Mutating an antibody Fv against a Cyclobacteriaceae toxin

The starting design was an antibody Fv that sat along a helix near the N-terminus of its target, a toxin from Cyclobacteriaceae. All structures and binding effects here were computed and would need confirming by experiment.

Toxin sequence: MGDYKLSNAAKRDLSSIYEFGIETFGIHQARIYLNKLHKAFLILAENRELGHDVSEFAEGLRRYIFDSHAIFYLPIDSGVFIVRVLGQQMDYKKHIK

Starting Fv, numbered sequentially along each chain: VH: QVQLKQSGAELMKPGASVKISCKATGYIRPFNAMEWVKQRPGHGLEWIGEIVIELGATNYNEKFKGKATLTADTSSNTAYMQLSSLTSEDSAVYYCARSNQRSYYDDDSDALGFWGQGTSVTVSS VL: DIQLTQSPASLSASVGETVTITCRASGNINNRLAWYQQKQGKSPQLLVYNANTLHDGVPSRFSGSGSGTQYSLKINSLQPEDFGNYYCQHNGDLTATFGGGTKLELK

Predicted complex (target, then binder):
Amino acid sequence: MGDYKLSNAAKRDLSSIYEFGIETFGIHQARIYLNKLHKAFLILAENRELGHDVSEFAEGLRRYIFDSHAIFYLPIDSGVFIVRVLGQQMDYKKHIK
Amino acid sequence: QVQLKQSGAELMKPGASVKISCKATGYIRPFNAMEWVKQRPGHGLEWIGEIVIELGATNYNEKFKGKATLTADTSSNTAYMQLSSLTSEDSAVYYCARSNQRSYYDDDSDALGFWGQGTSVTVSS
Amino acid sequence: DIQLTQSPASLSASVGETVTITCRASGNINNRLAWYQQKQGKSPQLLVYNANTLHDGVPSRFSGSGSGTQYSLKINSLQPEDFGNYYCQHNGDLTATFGGGTKLELK
Repeated sequence: MGDYKLSNAAKRDLSSIYEFGIETFGIHQARIYLNKLHKAFLILAENRELGHDVSEFAEGLRRYIFDSHAIFYLPIDSGVFIVRVLGQQMDYKKHIK
Repeated sequence: QVQLKQSGAELMKPGASVKISCKATGYIRPFNAMEWVKQRPGHGLEWIGEIVIELGATNYNEKFKGKATLTADTSSNTAYMQLSSLTSEDSAVYYCARSNQRSYYDDDSDALGFWGQGTSVTVSS
Repeated sequence: DIQLTQSPASLSASVGETVTITCRASGNINNRLAWYQQKQGKSPQLLVYNANTLHDGVPSRFSGSGSGTQYSLKINSLQPEDFGNYYCQHNGDLTATFGGGTKLELK
């Protein structure tokens, strides 16, 4: 089975998503959404070409839209490296470095 | 105030396994990974790996793959490290640590501002 | 993978002296470097992060500097409580690396 790794920036993105979810929908719904994101990362690890090529932002970068967020990742030998998890309304160029 | 409390010292026989714990109390931003560090007597610090407690997502130093297994219990905010097939080389103090990012006003630093007290593991000959 | 070479491995100094400890990275780490102090029998304590930012509560006689691949920790006017071990550390996204350490002893 493929596995996923998180960048430090992606960990911070998930922190913001979870804190927003708790404040807006309550802890139970925030945990449900987190579990859905976790499962999406696993799906990407098994299907590394599932997202769209967005190499204009960084070489080899791919984007997968999941619900309210865009998951930016790089394929790696063991699965995927999750680079960012950004809201769909965000300016991706400003947040991807 | 953030505190990391580790389980007590362990005296083990060669070939056994040991599981040590690190419980975090106080507020720290979620998804801040729990880091694990080894220190043998007369040696420096070695990074073992990390776990994001909320996801169970792990990342290991290649040197420790197959030796260390990191797990977590989200409900108790506790991380665990299991060491398998113990040898004398595993005799060390093991630390858990977390980054300094404690509040909105902290810099985006990944430096380890919070450390557990250490757990001594001694593997008898 | 980034390797950190810390020097010197040991250093003897007197109270009141100024000392400098260095950390060389095998590649550019963009100031993502921290310094820790560890006294015998205690956990490490953060001194400096992001190469040159002093952690809250750390005395101003400590300072960090450097960029690229070369970094330093300077301790002005050593005090008795400053003797112990010092480590540099780099935190990458997938790995963390410690320097080999510097033992600072009273001459």

Heavy-chain Phe31 lay among toxin Lys11, Leu14, Ser15, Tyr18 and Leu34. Around it, heavy-chain Arg29, Glu50 and Asp110 formed salt bridges with toxin Glu19, Lys11 and Arg12, respectively. Light-chain Asp93 and Leu94 rested against toxin Phe81. Each step mutated the parent sequence, meaning the best design up to that point.

Assuming the Fv acquired heavy-chain F31Q, the complex was predicted to be less stable. Glutamine only grazed toxin Ser15, giving up the ring's broad packing. New contacts elsewhere, with toxin Leu34 and Asn8, apparently could not make up for that.

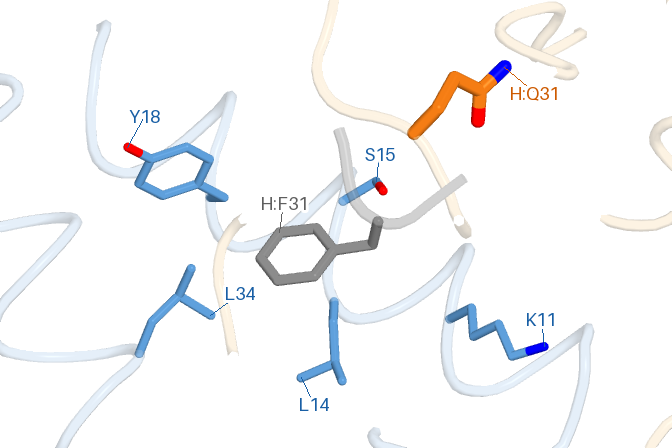
Heavy-chain F31Q, with the old side chain gray, the new one orange, and toxin Lys11, Leu14, Ser15, Tyr18 and Leu34 blue. These views use one predicted model apiece and draw its polar contacts as dashes; only those that persist from model to model count as bonds in the text.

With heavy-chain E50Y, binding was expected to decrease sharply relative to the parent sequence. The Fv could no longer be placed reliably. Glu50 had paired with toxin Lys11, and a bulky, neutral ring was presumably a poor substitute for that charge.

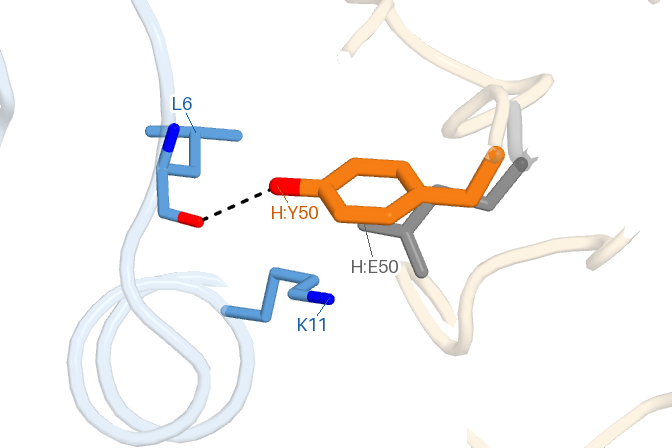
Heavy-chain E50Y beside toxin Leu6 and Lys11.

The Fv bearing heavy-chain Q101S was predicted to stick about as well as the parent sequence. The pose shifted, but both side chains merely brushed toxin Arg12, so there seemed little to lose. The mutation was not kept.

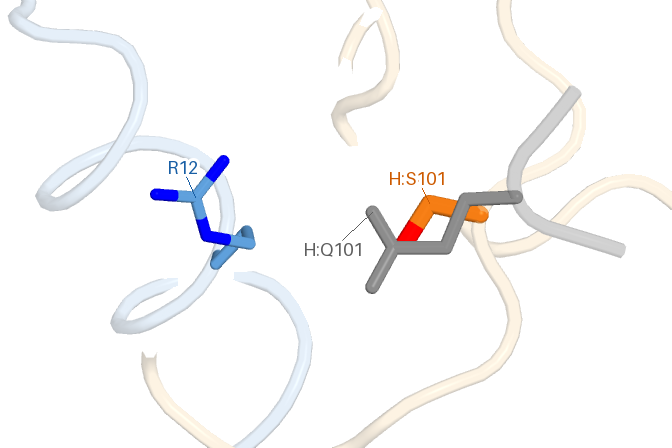
Heavy-chain Q101S near toxin Arg12.

For heavy-chain R29Y with light-chain D93W, the computed strength of binding shrank greatly, and no dependable pose emerged. Arg29 had hydrogen-bonded to toxin Ser15 and Ser16 besides pairing with Glu19, while Asp93 had hydrogen-bonded to toxin Asn8. Aromatic rings might have disrupted either polar site.

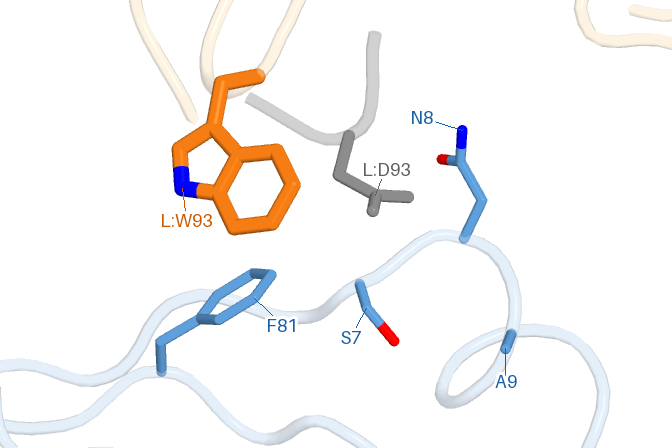
Light-chain D93W, laid onto the earlier pose, with toxin Ser7, Asn8, Ala9 and Phe81.

The next step tried heavy-chain F31D/D110S, and modelled binding dropped. Asp31 hydrogen-bonded to toxin Ser15 but abandoned Leu14, Tyr18 and Leu34, while Ser110 kept none of the aspartate's hold on toxin Asn8 and Arg12. Hydrophobic packing and a salt bridge went together, so their costs could not be separated.

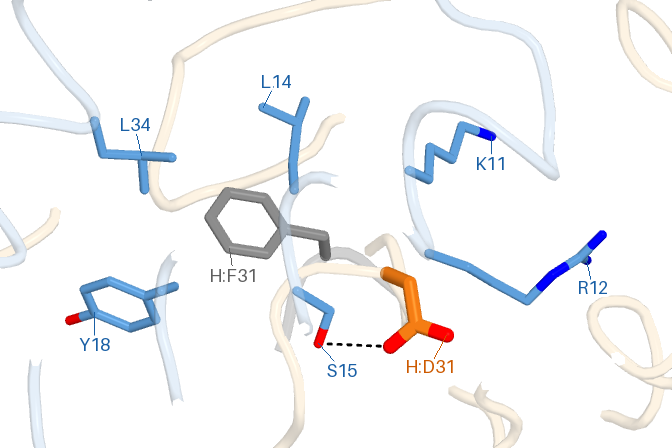
Heavy-chain F31D with toxin Lys11, Arg12, Leu14, Ser15, Tyr18 and Leu34.

Heavy-chain V52Y/N59R was predicted to leave the Fv binding far less tightly. Val52 and Asn59 had rested on toxin Lys11 and Lys5, respectively. The Fv now sat differently, with Tyr52 against toxin Tyr18 and Leu34, and Arg59 against toxin Ile27, close to the like charge of toxin Arg31. Added bulk may have made the original fit untenable.

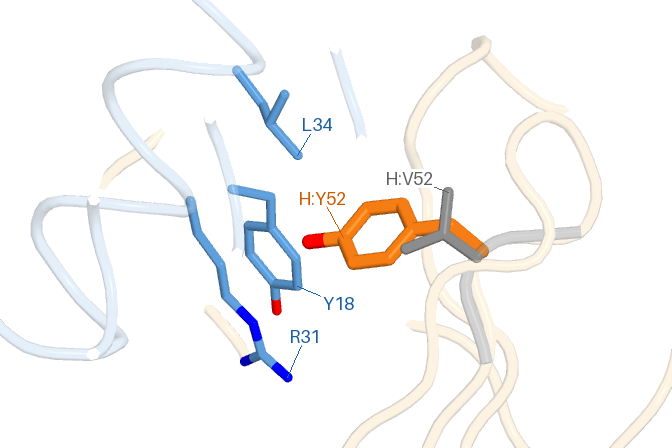
Heavy-chain V52Y, with the old Fv laid onto the new pose, near toxin Tyr18, Arg31 and Leu34.

Once the Fv acquired heavy-chain A57V/D107Y, the complex was predicted to be more stable. Valine kept alanine's contact with toxin Tyr4, offering it more nonpolar surface. Tyr107 made a backbone hydrogen bond to toxin Arg12, where aspartate had lacked a lasting contact. Toxin Asn8 also traded a hydrogen bond with light-chain Asp93 for one with the backbone of light-chain Gly92. Either mutation could have supplied the gain, and both entered the parent sequence.

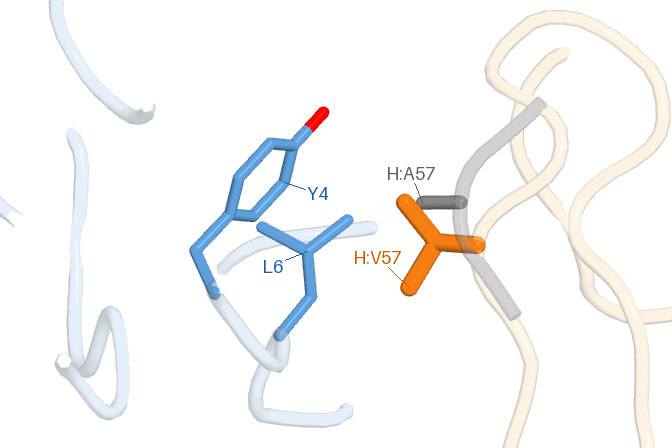
Heavy-chain A57V beside toxin Tyr4 and Leu6.

With heavy-chain D110Y and light-chain L94I, binding was expected to decrease relative to this new parent sequence. Tyr110 still touched toxin Asn8 but could not form the salt bridge to Arg12. Ile94 kept toxin Phe81 but lost Lys5, and neighbouring light-chain Asp93 let go of toxin Ser7 and the Asn8 backbone. Both sites plausibly contributed.

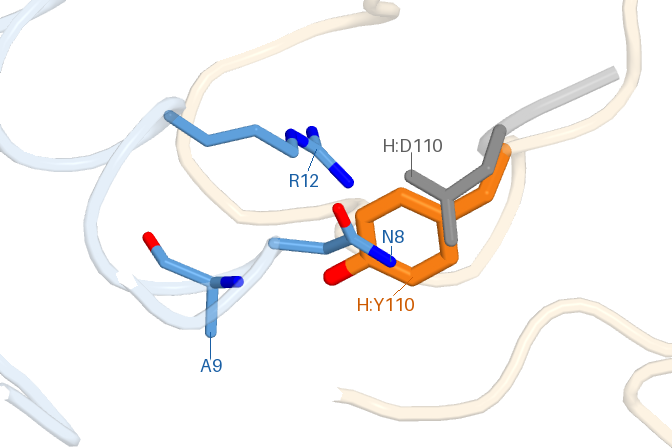
Heavy-chain D110Y with toxin Asn8, Ala9 and Arg12.

The Fv bearing heavy-chain V52F/Y107H/D110Y was predicted to stick far worse than the parent sequence. The replaced residues had engaged toxin Lys11, Arg12 and Asn8, but the variant's placement was too uncertain to read new contacts. Crowding at position 52 may have compounded the loss of charge at 110.

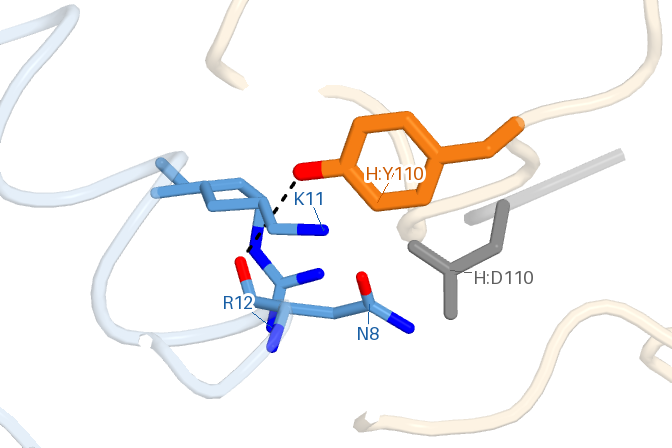
Heavy-chain D110Y with toxin Asn8, Lys11 and Arg12.

For heavy-chain R29S, the computed strength of binding shrank. Serine hydrogen-bonded to toxin Ser15, but the bond to Ser16 and the salt bridge to Glu19 disappeared, as did heavy-chain Pro30's backbone bond to toxin Ser15. This single mutation suggested that arginine's reach and charge mattered.

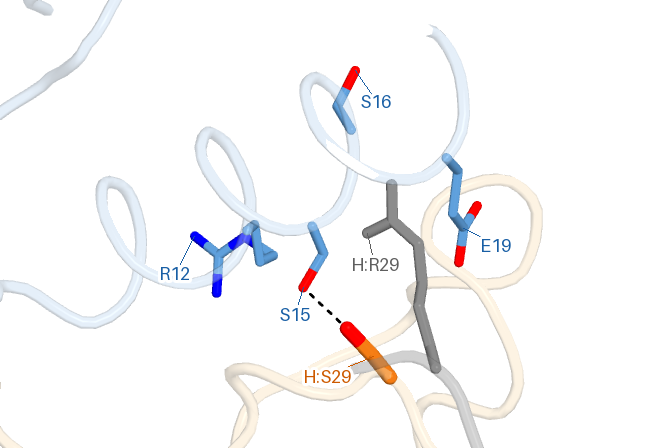
Heavy-chain R29S with toxin Arg12, Ser15, Ser16 and Glu19.

Heavy-chain V57N/N59Q was tried with light-chain D93W, and modelled binding dropped steeply. Asn57 and Gln59 lay against toxin Tyr4 and Lys5, but heavy-chain Thr58 lost its backbone hydrogen bond to that lysine. Trp93 met toxin Leu74 and Phe81, while the light-chain hydrogen bonds to toxin Asn8 vanished. The new packing apparently did not repay the lost polar contacts.

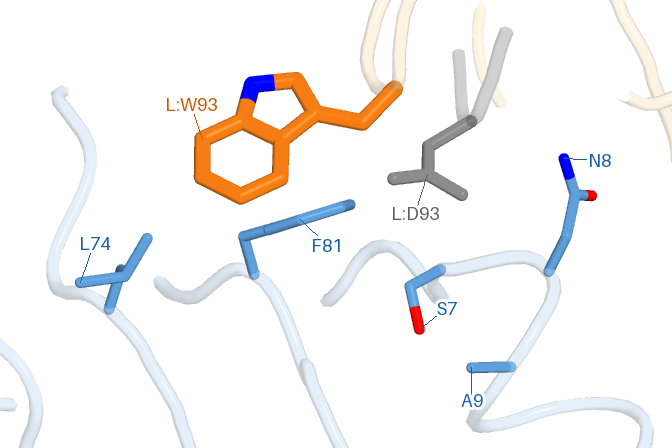
Light-chain D93W with toxin Ser7, Asn8, Ala9, Leu74 and Phe81.

Heavy-chain E54L with light-chain H55E/N91I was predicted to leave the Fv binding more tightly. Leu54 settled against toxin Tyr18, whereas glutamate had found no stable partner. Heavy-chain Phe31 regained packing on toxin Lys11 and took over from heavy-chain Pro30 in making a backbone hydrogen bond to toxin Ser15. Light-chain position 55 still had no lasting contact, and 91 still only skimmed toxin Asn8. Leucine seemed the likeliest contributor, though it was not tested alone, and all three mutations were carried forward.

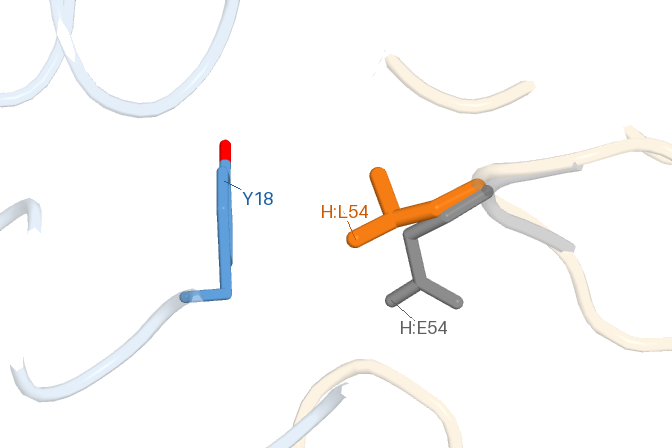
Heavy-chain E54L beside toxin Tyr18.

Assuming the Fv then acquired heavy-chain N32S, the complex was predicted to be more stable. Both residues scarcely reached toxin Ser15, so direct contact did not explain this. The smaller side chain may have let nearby loops settle, since heavy-chain Leu54 now reached toxin Leu34 and heavy-chain Gln101 hydrogen-bonded to toxin Ser15. The mutation joined the parent sequence.

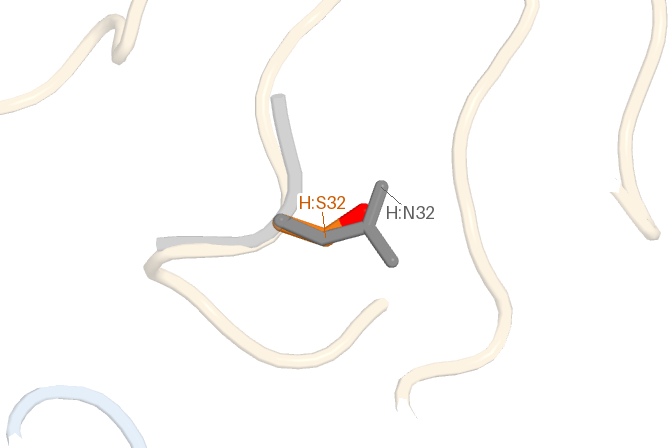
Heavy-chain N32S, with no toxin residue close enough to be drawn.

With heavy-chain R29P/L55I, binding was expected to decrease relative to the parent sequence. Proline retained none of arginine's contacts with toxin Ser15, Ser16 and Glu19. The Fv adopted another pose, taking residue 55 from toxin Leu34 and His38 to Lys11, Leu14 and Ser15. Losing arginine was a plausible cause, given R29S, although isoleucine's branching could also have mattered.

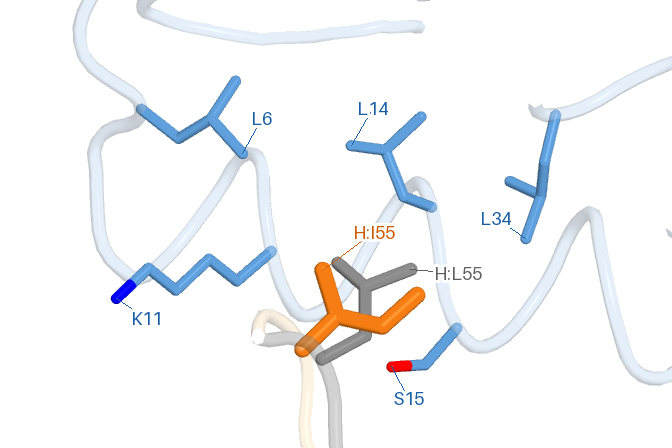
Heavy-chain L55I, with the old Fv laid onto the new pose, near toxin Leu6, Lys11, Leu14, Ser15 and Leu34.

The Fv bearing heavy-chain R29L/F31W/S32T was predicted to stick far worse than the parent sequence, and it had no trustworthy pose. Leucine could not replace the salt bridge to toxin Glu19, and tryptophan may have been too large for phenylalanine's site by toxin Leu14 and Tyr18. Threonine's share remained unclear.

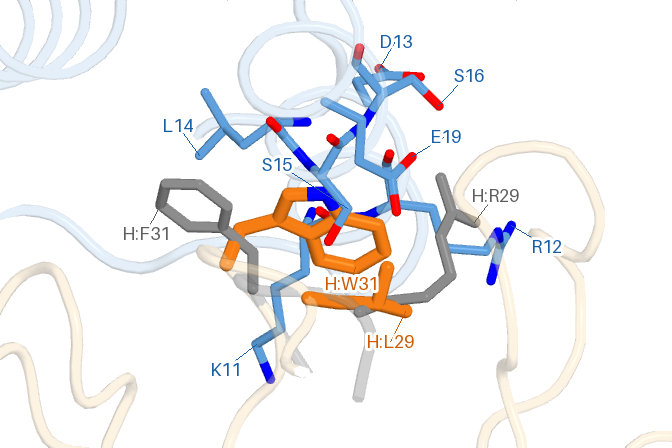
Heavy-chain R29L/F31W, laid onto the earlier pose, with toxin Lys11 through Ser16 and Glu19.

The best design overall therefore carried heavy-chain N32S/E54L/A57V/D107Y and light-chain H55E/N91I. It was predicted to bind far better than the starting Fv, with a confidently modelled interface.

Final Fv: VH: QVQLKQSGAELMKPGASVKISCKATGYIRPFSAMEWVKQRPGHGLEWIGEIVILLGVTNYNEKFKGKATLTADTSSNTAYMQLSSLTSEDSAVYYCARSNQRSYYDYDSDALGFWGQGTSVTVSS VL: DIQLTQSPASLSASVGETVTITCRASGNINNRLAWYQQKQGKSPQLLVYNANTLEDGVPSRFSGSGSGTQYSLKINSLQPEDFGNYYCQHIGDLTATFGGGTKLELK

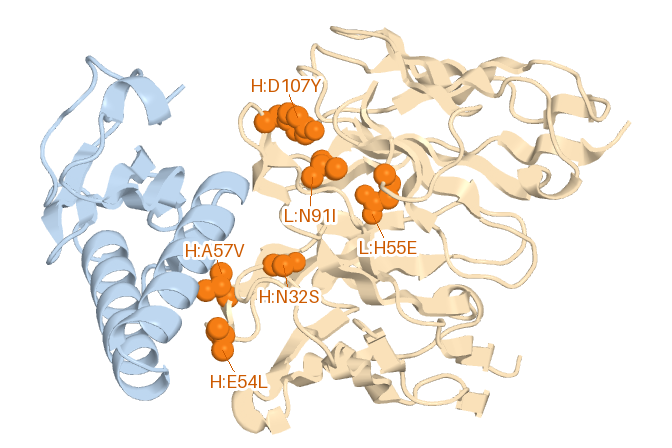
The final complex, with the toxin pale blue, the Fv pale orange and the mutated side chains as orange spheres.

Taken together, the predictions favored a hydrophobic core flanked by matched charges. Heavy-chain Phe31, Leu54 and Leu55 covered the toxin patch of Leu14, Tyr18, Leu34 and His38, while compact heavy-chain Val52 and Val57 lay on toxin Lys11 and Tyr4. The preferred charges were heavy-chain Arg29 facing toxin Glu19, heavy-chain Glu50 facing toxin Lys11, and heavy-chain Asp108 and Asp110 facing toxin Arg12. The predictions also favored a small serine at heavy-chain 32, and keeping light-chain Asp93 and Leu94 beside toxin Asn8 and Phe81. They argued against removing the salt bridges or making heavy-chain 31 polar and, on the evidence of combined mutations only, against aromatics at heavy-chain 52 or tryptophan at heavy-chain 31 or light-chain 93.